Minibinder substitutions at a helical site on a Rosoideae SKP1-like protein

A protein surface that mixes hydrocarbon with charge poses an awkward chemical problem, because a binder has to cover the nonpolar parts while leaving polar groups with either water or a partner. The site considered here, on a SKP1-like protein from Rosoideae, is such a surface. It is mostly helical, with leucine, isoleucine and alanine side chains lying among acidic, basic and amide groups.

Target sequence: MSKVVRLRSSNNEVFEAAECMITMSKTIRTMINRFQDDQVVIIPLERVDSKTLATVREWCENHVTKSTQKQHQFVEGLDVDVLLHLLNTANYLDMKELGDHMREAIAERAQRKALEEIDPRSFHATVF

Starting minibinder, 89 residues: MSERLSREERRRRAAEVYQRHRDEAEQPGLSPPDQIQRLLARVERIDPARAARGYRIFDRELDRLGDDPRELEERYVRLLMRITAALRS

Predicted complex (target, then binder):
């Protein structure tokens, strides 16, 4: 029987850790090793709420399955504030690939968003 | 009092440092410092006042960037966010 790992969010919700999250988070793996003898491990993640953890889980699943288009669409659906929050979360969980992706997505989004604001069609082109 | 490097030269040097880091990591695409400069140049052709606000933020923050490659990545992302907010205001 595989060890059961559960995560406790900052808002005290507990749920099973997806294996992809354990694989990709050095912080989670380090905490698991502190409880090697336990059949059930509950890892407190005091800086990440349950909604954020669910978002990270979906990102990890898309990454592990190499679902590039699905991953792109998923990230495109997130507000830039969420992307920044995920970047902070990646630092906390020591998830390099997540952090790299969030930095790239924020940079691309910022450029696109600025162009939408300054496109000549966005200015009052009906000056008349 | 001492003359600092021109603002353009400082931006170019920052972009070169970051590009070296990205080349080592084999990451595709323009680095955030290059994206900022490209963005501001495009904005300047359309709305110089907005571009001027963006450049002031960029230049001010360049002196506050550290030399740690990991901190540079995070700090440039935050800088890009601040610049785009200023462009939208």
């Amino acid at each position: 029987m595989s060890k059961v790992v559960r995560l406790r969010s900052s808002n005290n919700e507990v749920f099973e850790a997806a294996e992809c999250m354990i694989t990709m988070s050095k912080t989670i793996r380090t905490m698991i090793n502190r409880f090697q003898d336990d059949q059930v491990v509950i890892i407190p993640l005091e800086r990440v709420d349950s909604k954020t953890l669910a978002t990270v889980r979906e990102w990890c699943e898309n990454h592990v399955t190499k679902s590039t288009q699905k991953q792109h669409q998923f990230v495109e659906g997130l507000d830039v504030d969420v992307l920044l929050h995920l970047l902070n979360t990646a630092n906390y969980l020591d998830m390099k690939e997540l952090g790299d992706h969030m930095r790239e997505a924020i940079a691309e989004r910022a450029q696109r968003k600025a162009l939408e604001e300054i496109d000549p069609r966005s200015f009052h082109a009906t000056v008349f | 009092m001492s003359e600092r490097l021109s603002r353009e030269e400082r931006r170019r040097r920052a972009a070169e440092v970051y590009q070296r880091h990205r080349d080592e990591a084999e990451q595709p695409g323009l680095s955030p410092p290059d994206q900022i400069q490209r963005l501001l140049a495009r904005v300047e052709r359309i709305d110089p006042a907005r571009a001027a606000r963006g450049y002031r933020i960029f230049d001010r923050e360049l002196d506050r960037l550290g030399d740690d490659p990991r901190e540079l990545e995070e700090r440039y992302v935050r800088l890009l966010m601040r610049i785009t907010a200023a462009l939208r205001s």

Every structure and outcome here is computed, and no affinity is measured. Each candidate makes one substitution in the best design so far and is compared with that design.

Variant p.Gln35Arg is predicted to be a poorer binder than the starting design. It replaces a neutral amide in binder helix 2 with a longer, positively charged side chain. Neither design can be placed reliably on the target, so there are no contacts to explain the result. Gln35 stays.

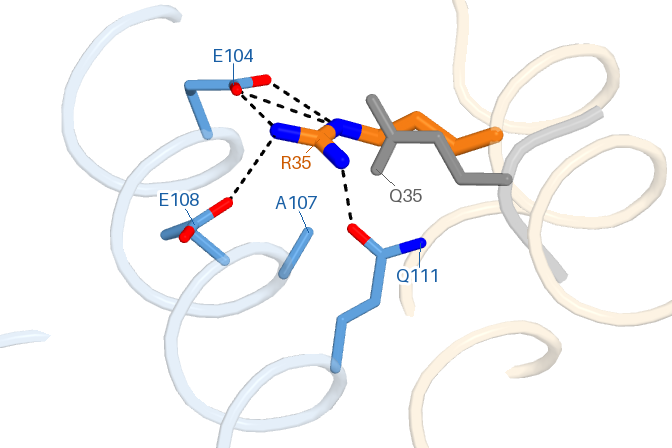
Binder substitution p.Gln35Arg, with the old side chain in gray, the new one in orange, and target residues Glu104, Ala107, Glu108 and Gln111 in blue. Here and below, any dashes link polar atoms that lie close in one sampled model; some don't hold up in repeat predictions, and the text doesn't count them.

With p.Gln35Lys in place, the binder is expected to underperform the starting design. Its position on the target is again uncertain. Since lysine and arginine both fall short, a positive charge may be unwelcome here, and glutamine is kept.

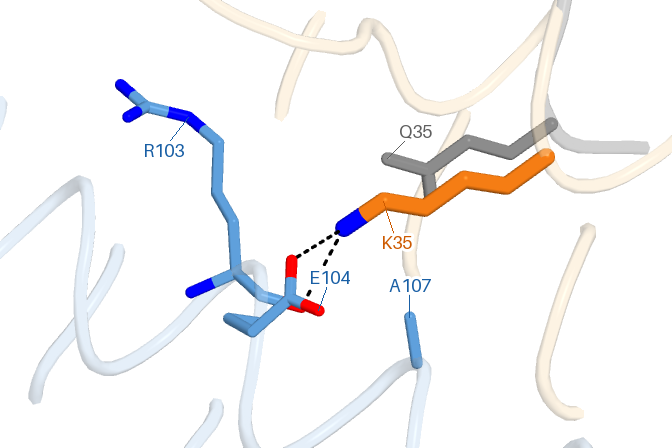
Binder substitution p.Gln35Lys with target Arg103, Glu104 and Ala107, the old binder superimposed on the new pose.

For the p.Met81Arg variant, the prediction is weaker binding. A flexible, nonpolar side chain in binder helix 4 becomes a charged one, which would be costly to bury. That is only a possible reason, as neither complex is modelled with confidence. Met81 stays.

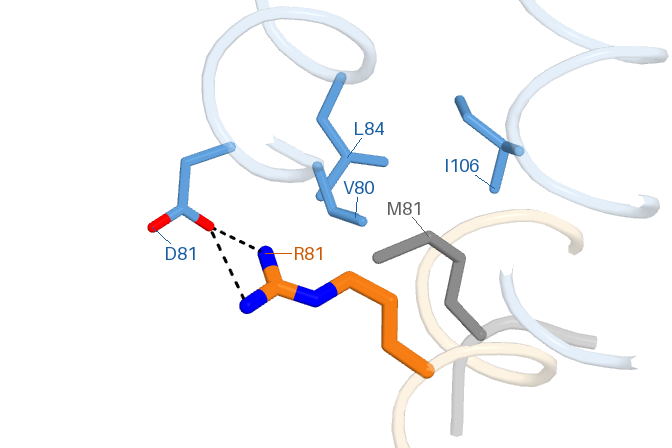
Binder substitution p.Met81Arg with target Val80, Asp81, Leu84 and Ile106.

Consider p.Arg88Asp, which worsens predicted binding. It shortens the side chain and reverses the charge near the end of binder helix 4. Without a dependable structure before or after, the loss cannot be traced to any contact. The starting design remains the best design so far.

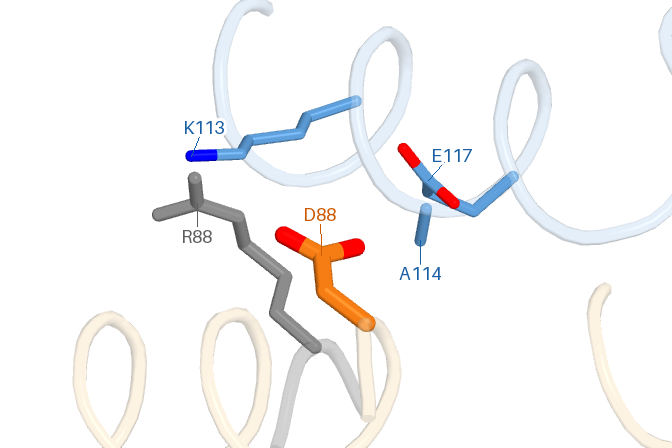
Binder substitution p.Arg88Asp with target Lys113, Ala114 and Glu117.

Variant p.Glu26Pro is predicted to be an improved binder. The complex now has a credible arrangement, yet Pro26, in a binder loop, makes no consistent contact with the target. Proline restricts the backbone and the substitution also removes a negative charge, so the benefit may be indirect. Pro26 is carried forward.

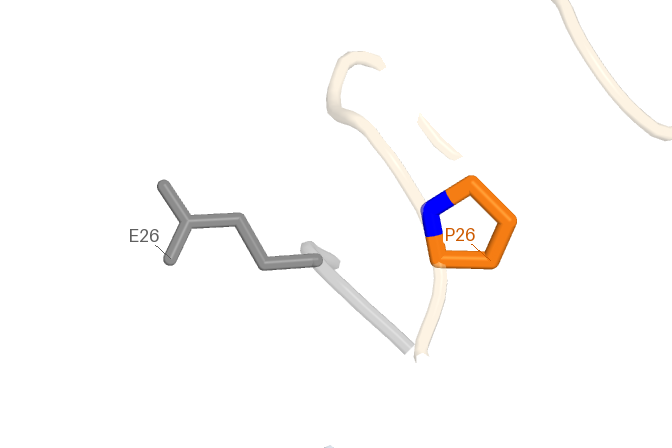
Binder substitution p.Glu26Pro, the old binder superimposed on the new pose, with no target residue near enough to draw.

With p.Arg42Lys in place, the binder is expected to fall behind the best design so far. Arg42, in binder helix 2, rests against target Leu115, whereas the lysine candidate has no well-defined placement. The charge is unchanged, which suggests that arginine's reach or its broad guanidinium group matters. Arg42 is retained.

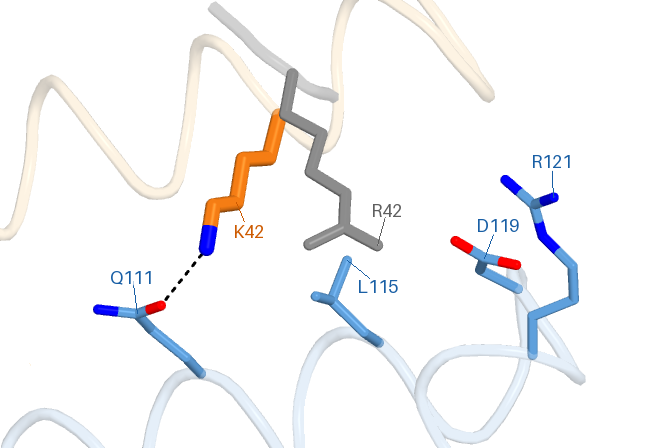
Binder substitution p.Arg42Lys with target Gln111, Leu115, Asp119 and Arg121.

For the p.Ile46Phe variant, the computed result is poorer binding. Ile46, also in binder helix 2, lies against target Ile118 and Asp119, and with phenylalanine the docking becomes uncertain. Both side chains are nonpolar, so the likelier difficulty is fitting a large, flat ring where a compact, branched group sits. Ile46 stays.

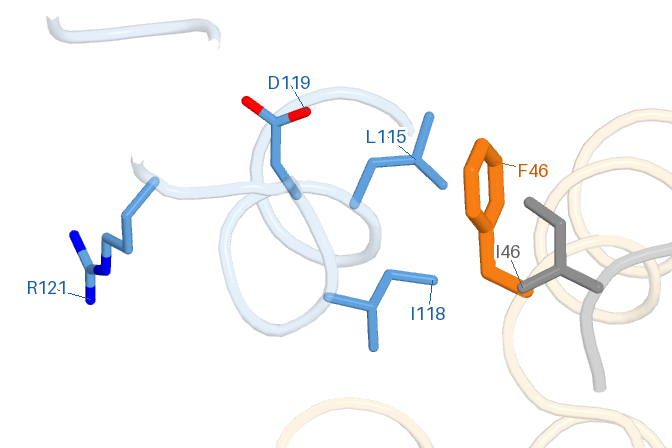
Binder substitution p.Ile46Phe with target Leu115, Ile118, Asp119 and Arg121.

Consider p.Glu74Arg, which weakens modelled binding. Glu74, in binder helix 4, touches target Asn88, while the arginine candidate yields no trustworthy complex. Either the reversed charge or the added length could be responsible. The substitution is dropped.

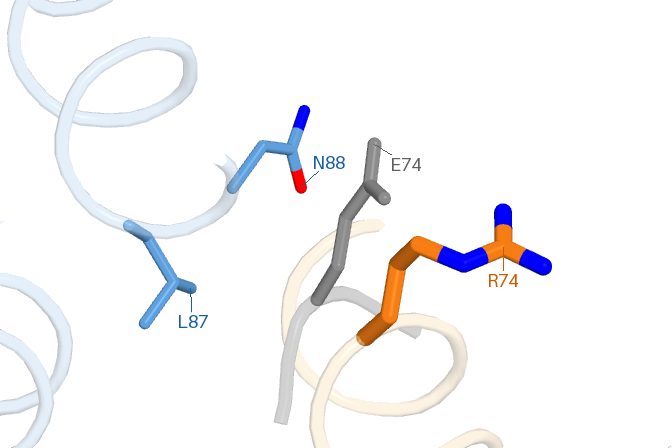
Binder substitution p.Glu74Arg with target Leu87 and Asn88.

Variant p.Met81Ser is predicted to be a severely compromised binder. In the best design so far, binder Met81 nestles against target Leu84 and Ile106. With serine, the binder no longer settles into a clear position. A short, polar side chain probably leaves that hydrocarbon patch uncovered, and the earlier arginine result also fits a need for nonpolar character. Met81 is kept.

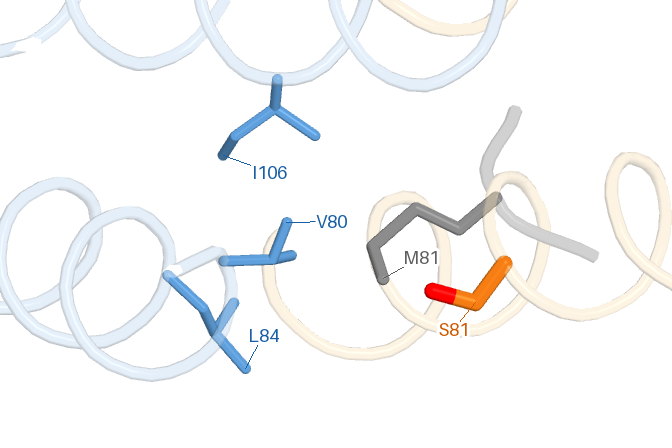
Binder substitution p.Met81Ser with target Val80, Leu84 and Ile106.

With p.Leu87Trp in place, the binder is expected to underperform the best design so far by a wide margin. Leu87, in binder helix 4, only grazes target Ile118, and the tryptophan candidate cannot be docked reliably. So faint a contact does not explain so large a loss. The bulky indole may crowd the interface or disturb the binder's own fold. The binder keeps Leu87.

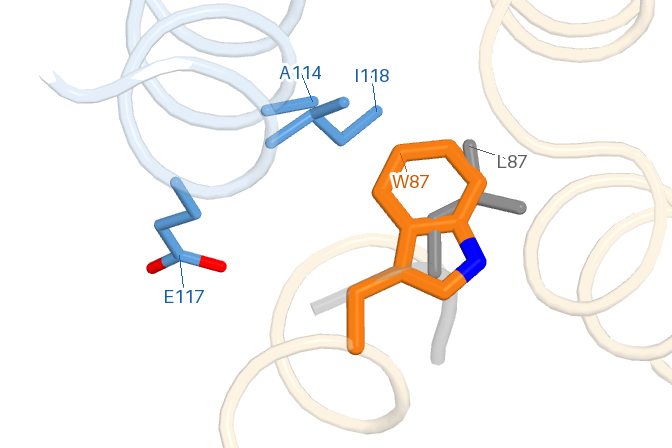
Binder substitution p.Leu87Trp with target Ala114, Glu117 and Ile118.

For the p.Pro32Ile variant, the prediction is much stronger binding. Position 32, in binder helix 2, leans on target Arg103 both before and after, but the binder as a whole shifts. Binder Gln35 now meets target Ala107, binder Glu73 meets target Leu87, and binder Val77 moves from target Leu87 and Arg103 to target Leu84. Binder Leu39 loses touch with target Leu115. Isoleucine may cover the hydrocarbon stem of the arginine better, or removing proline may let the helix seat differently. Ile32 is carried forward with Pro26.

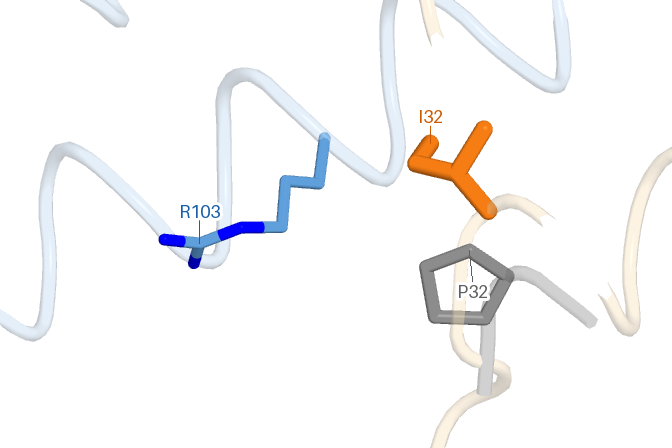
Binder substitution p.Pro32Ile with target Arg103.

Consider p.Val77Leu, which improves predicted binding. Val77, in binder helix 4, contacts target Leu84 and Ile106, whereas leucine lies against target Arg103, Ile106 and Ala107. The binder shifts again. Its Gln35 trades the contact with target Ala107 for a hydrogen bond to target Gln111, its Leu39 returns to target Leu115, and its Arg42 gains a hydrogen bond to target Ser122. Binder Glu73 leaves target Leu87, and binder Arg22 no longer sits close to the like charge of target Arg103. Leucine reaches farther than valine and suits a helix better, though the gain may owe as much to these surrounding adjustments. Leu77 joins the best design so far.

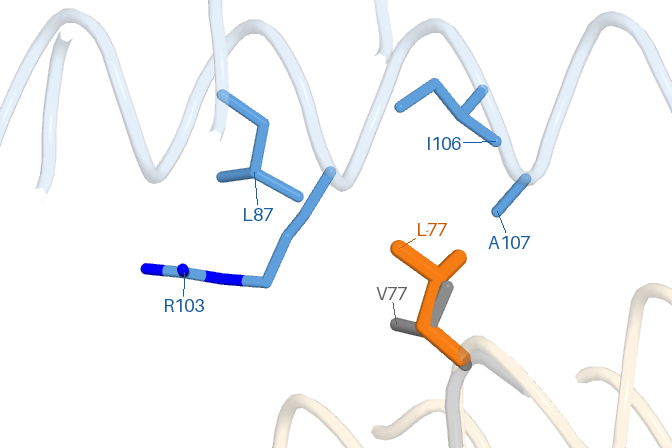
Binder substitution p.Val77Leu with target Leu87, Arg103, Ile106 and Ala107, the old binder superimposed on the new pose.

Variant p.Ile46Tyr is modelled as a weaker binder. Tyrosine keeps isoleucine's contacts with target Ile118 and Asp119 and adds a hydrogen bond to Asp119, but binder Arg42 loses its hydrogen bond to target Ser122. Taken with the phenylalanine result, this suggests that aromatic rings fit position 46 poorly. A new hydrogen bond need not be a net gain when a neighbor gives one up. Ile46 stays.

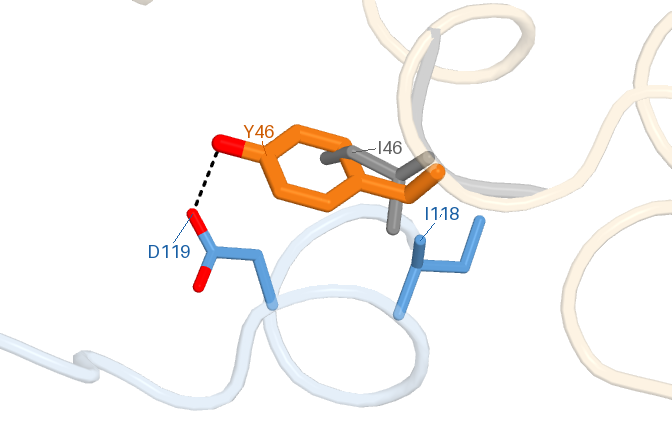
Binder substitution p.Ile46Tyr with target Ile118 and Asp119.

With p.Arg42Met in place, the binder is predicted to fall far below the best design so far. At this stage binder Arg42 lies along target Leu115, forms a salt bridge with target Asp119 and hydrogen bonds to target Ser122. The methionine candidate has no reliable placement. Methionine can imitate arginine's nonpolar stem and lysine its charge, but neither does as well, which points to a need for the guanidinium group itself. Arg42 is retained.

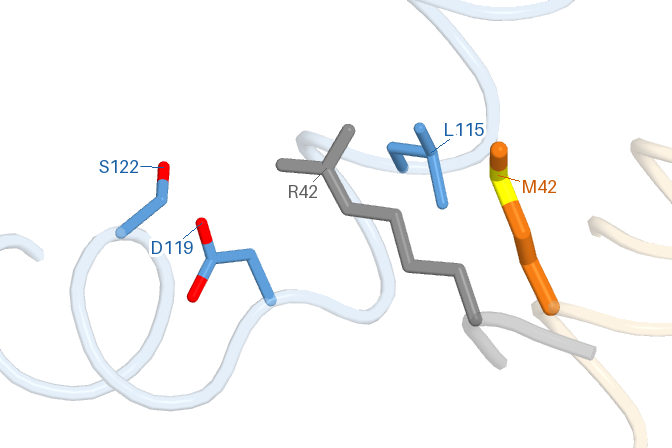
Binder substitution p.Arg42Met with target Leu115, Asp119 and Ser122.

For the p.Gln35Ala variant, the computed result is much weaker binding. Alanine lacks the amide through which binder Gln35 hydrogen bonds to target Gln111, and the complex becomes poorly defined. Arginine and lysine also lose here, although in an earlier background, so the position seems to prefer a neutral polar group of glutamine's length. Gln35 is kept.

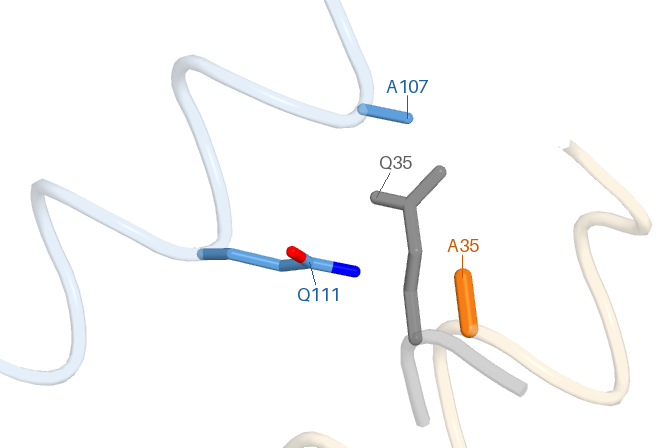
Binder substitution p.Gln35Ala with target Ala107 and Gln111.

Consider p.Met81Gln, which sharply worsens predicted binding. Glutamine touches target Val80 in place of methionine's partners, target Leu84 and Ile106, and the binder moves. Binder Glu73 and Arg78 pick up contacts with target Leu87 and Leu84 respectively, and binder Glu74 gains a hydrogen bond to target Asn88. Meanwhile, binder Leu77 parts from target Ala107, and binder Leu80 and Thr84 part from target Gln111. Glutamine is close to methionine in size, so polarity is the likely fault it shares with serine and arginine. Met81 stays.

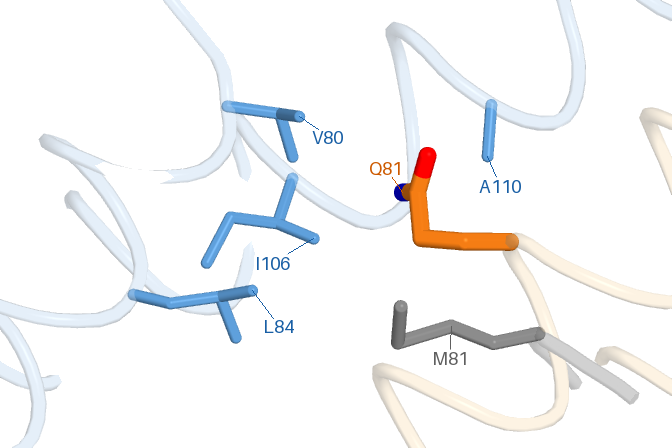
Binder substitution p.Met81Gln with target Val80, Leu84, Ile106 and Ala110.

Variant p.Glu73Asp is predicted to be a better binder. Glu73, in binder helix 4, rests against target Arg103 and forms a salt bridge with it, but also lies near the negative charge of target Asp100. The shorter aspartate keeps the salt bridge while losing both the packing and the close approach to Asp100, which plausibly relieves repulsion. Elsewhere, binder Gln27 comes against target Arg103, binder Pro28 meets target Asp100, and binder Arg50 forms a salt bridge with target Glu117. Asp73 is carried forward.

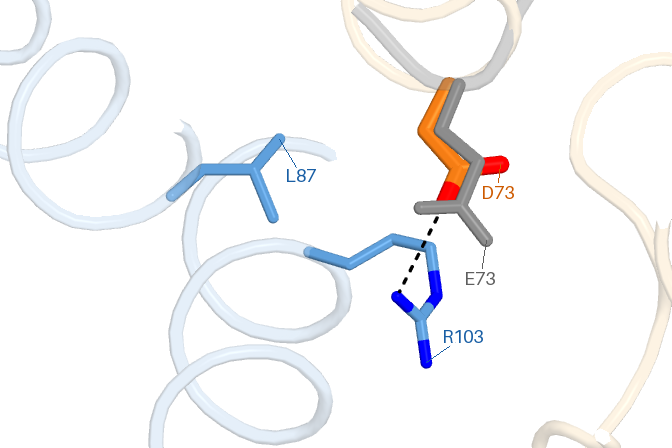
Binder substitution p.Glu73Asp with target Leu87 and Arg103, the old binder superimposed on the new pose.

The best design overall is p.Glu26Pro/p.Pro32Ile/p.Glu73Asp/p.Val77Leu. It is predicted to bind far better than the starting design, and its interface is modelled with confidence.

Final sequence: MSERLSREERRRRAAEVYQRHRDEAPQPGLSIPDQIQRLLARVERIDPARAARGYRIFDRELDRLGDDPRELDERYLRLLMRITAALRS

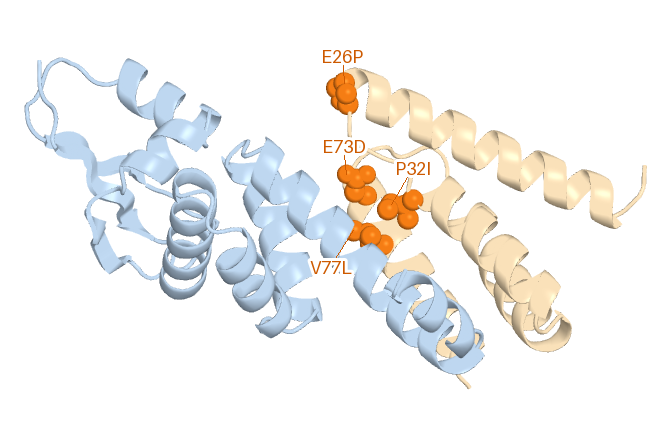
The whole final complex, with the target in pale blue, the binder in pale orange, and side chains that differ from the start as orange spheres.

Against this target, the predictions favor a nonpolar core supplied by binder helices 2 and 4. Binder Met81 covers target Val80, Leu84 and Ile106, and binder Leu77 spans target Arg103, Ile106 and Ala107. Isoleucine is preferred at binder position 32, against target Arg103, and at position 46, against target Ile118 and Asp119. Binder Leu39, Val43, Leu80 and Thr84 extend the packing, though no candidate tests them.

Around that core, the predictions favor polar groups of the appropriate length and charge. On the binder these are glutamine at 35 for target Gln111, arginine at 42 for target Asp119 and Ser122, aspartate at 73 for target Arg103, glutamate at 74 for target Asn88, and arginine at 88 for target Glu117. Proline at binder position 26 helps without a steady contact of its own. The changes to avoid in the binder are polar or charged side chains at 81, aromatic rings at 46, tryptophan at 87, alanine or a positive charge at 35, lysine or methionine at 42, and charge reversal at 74 or 88.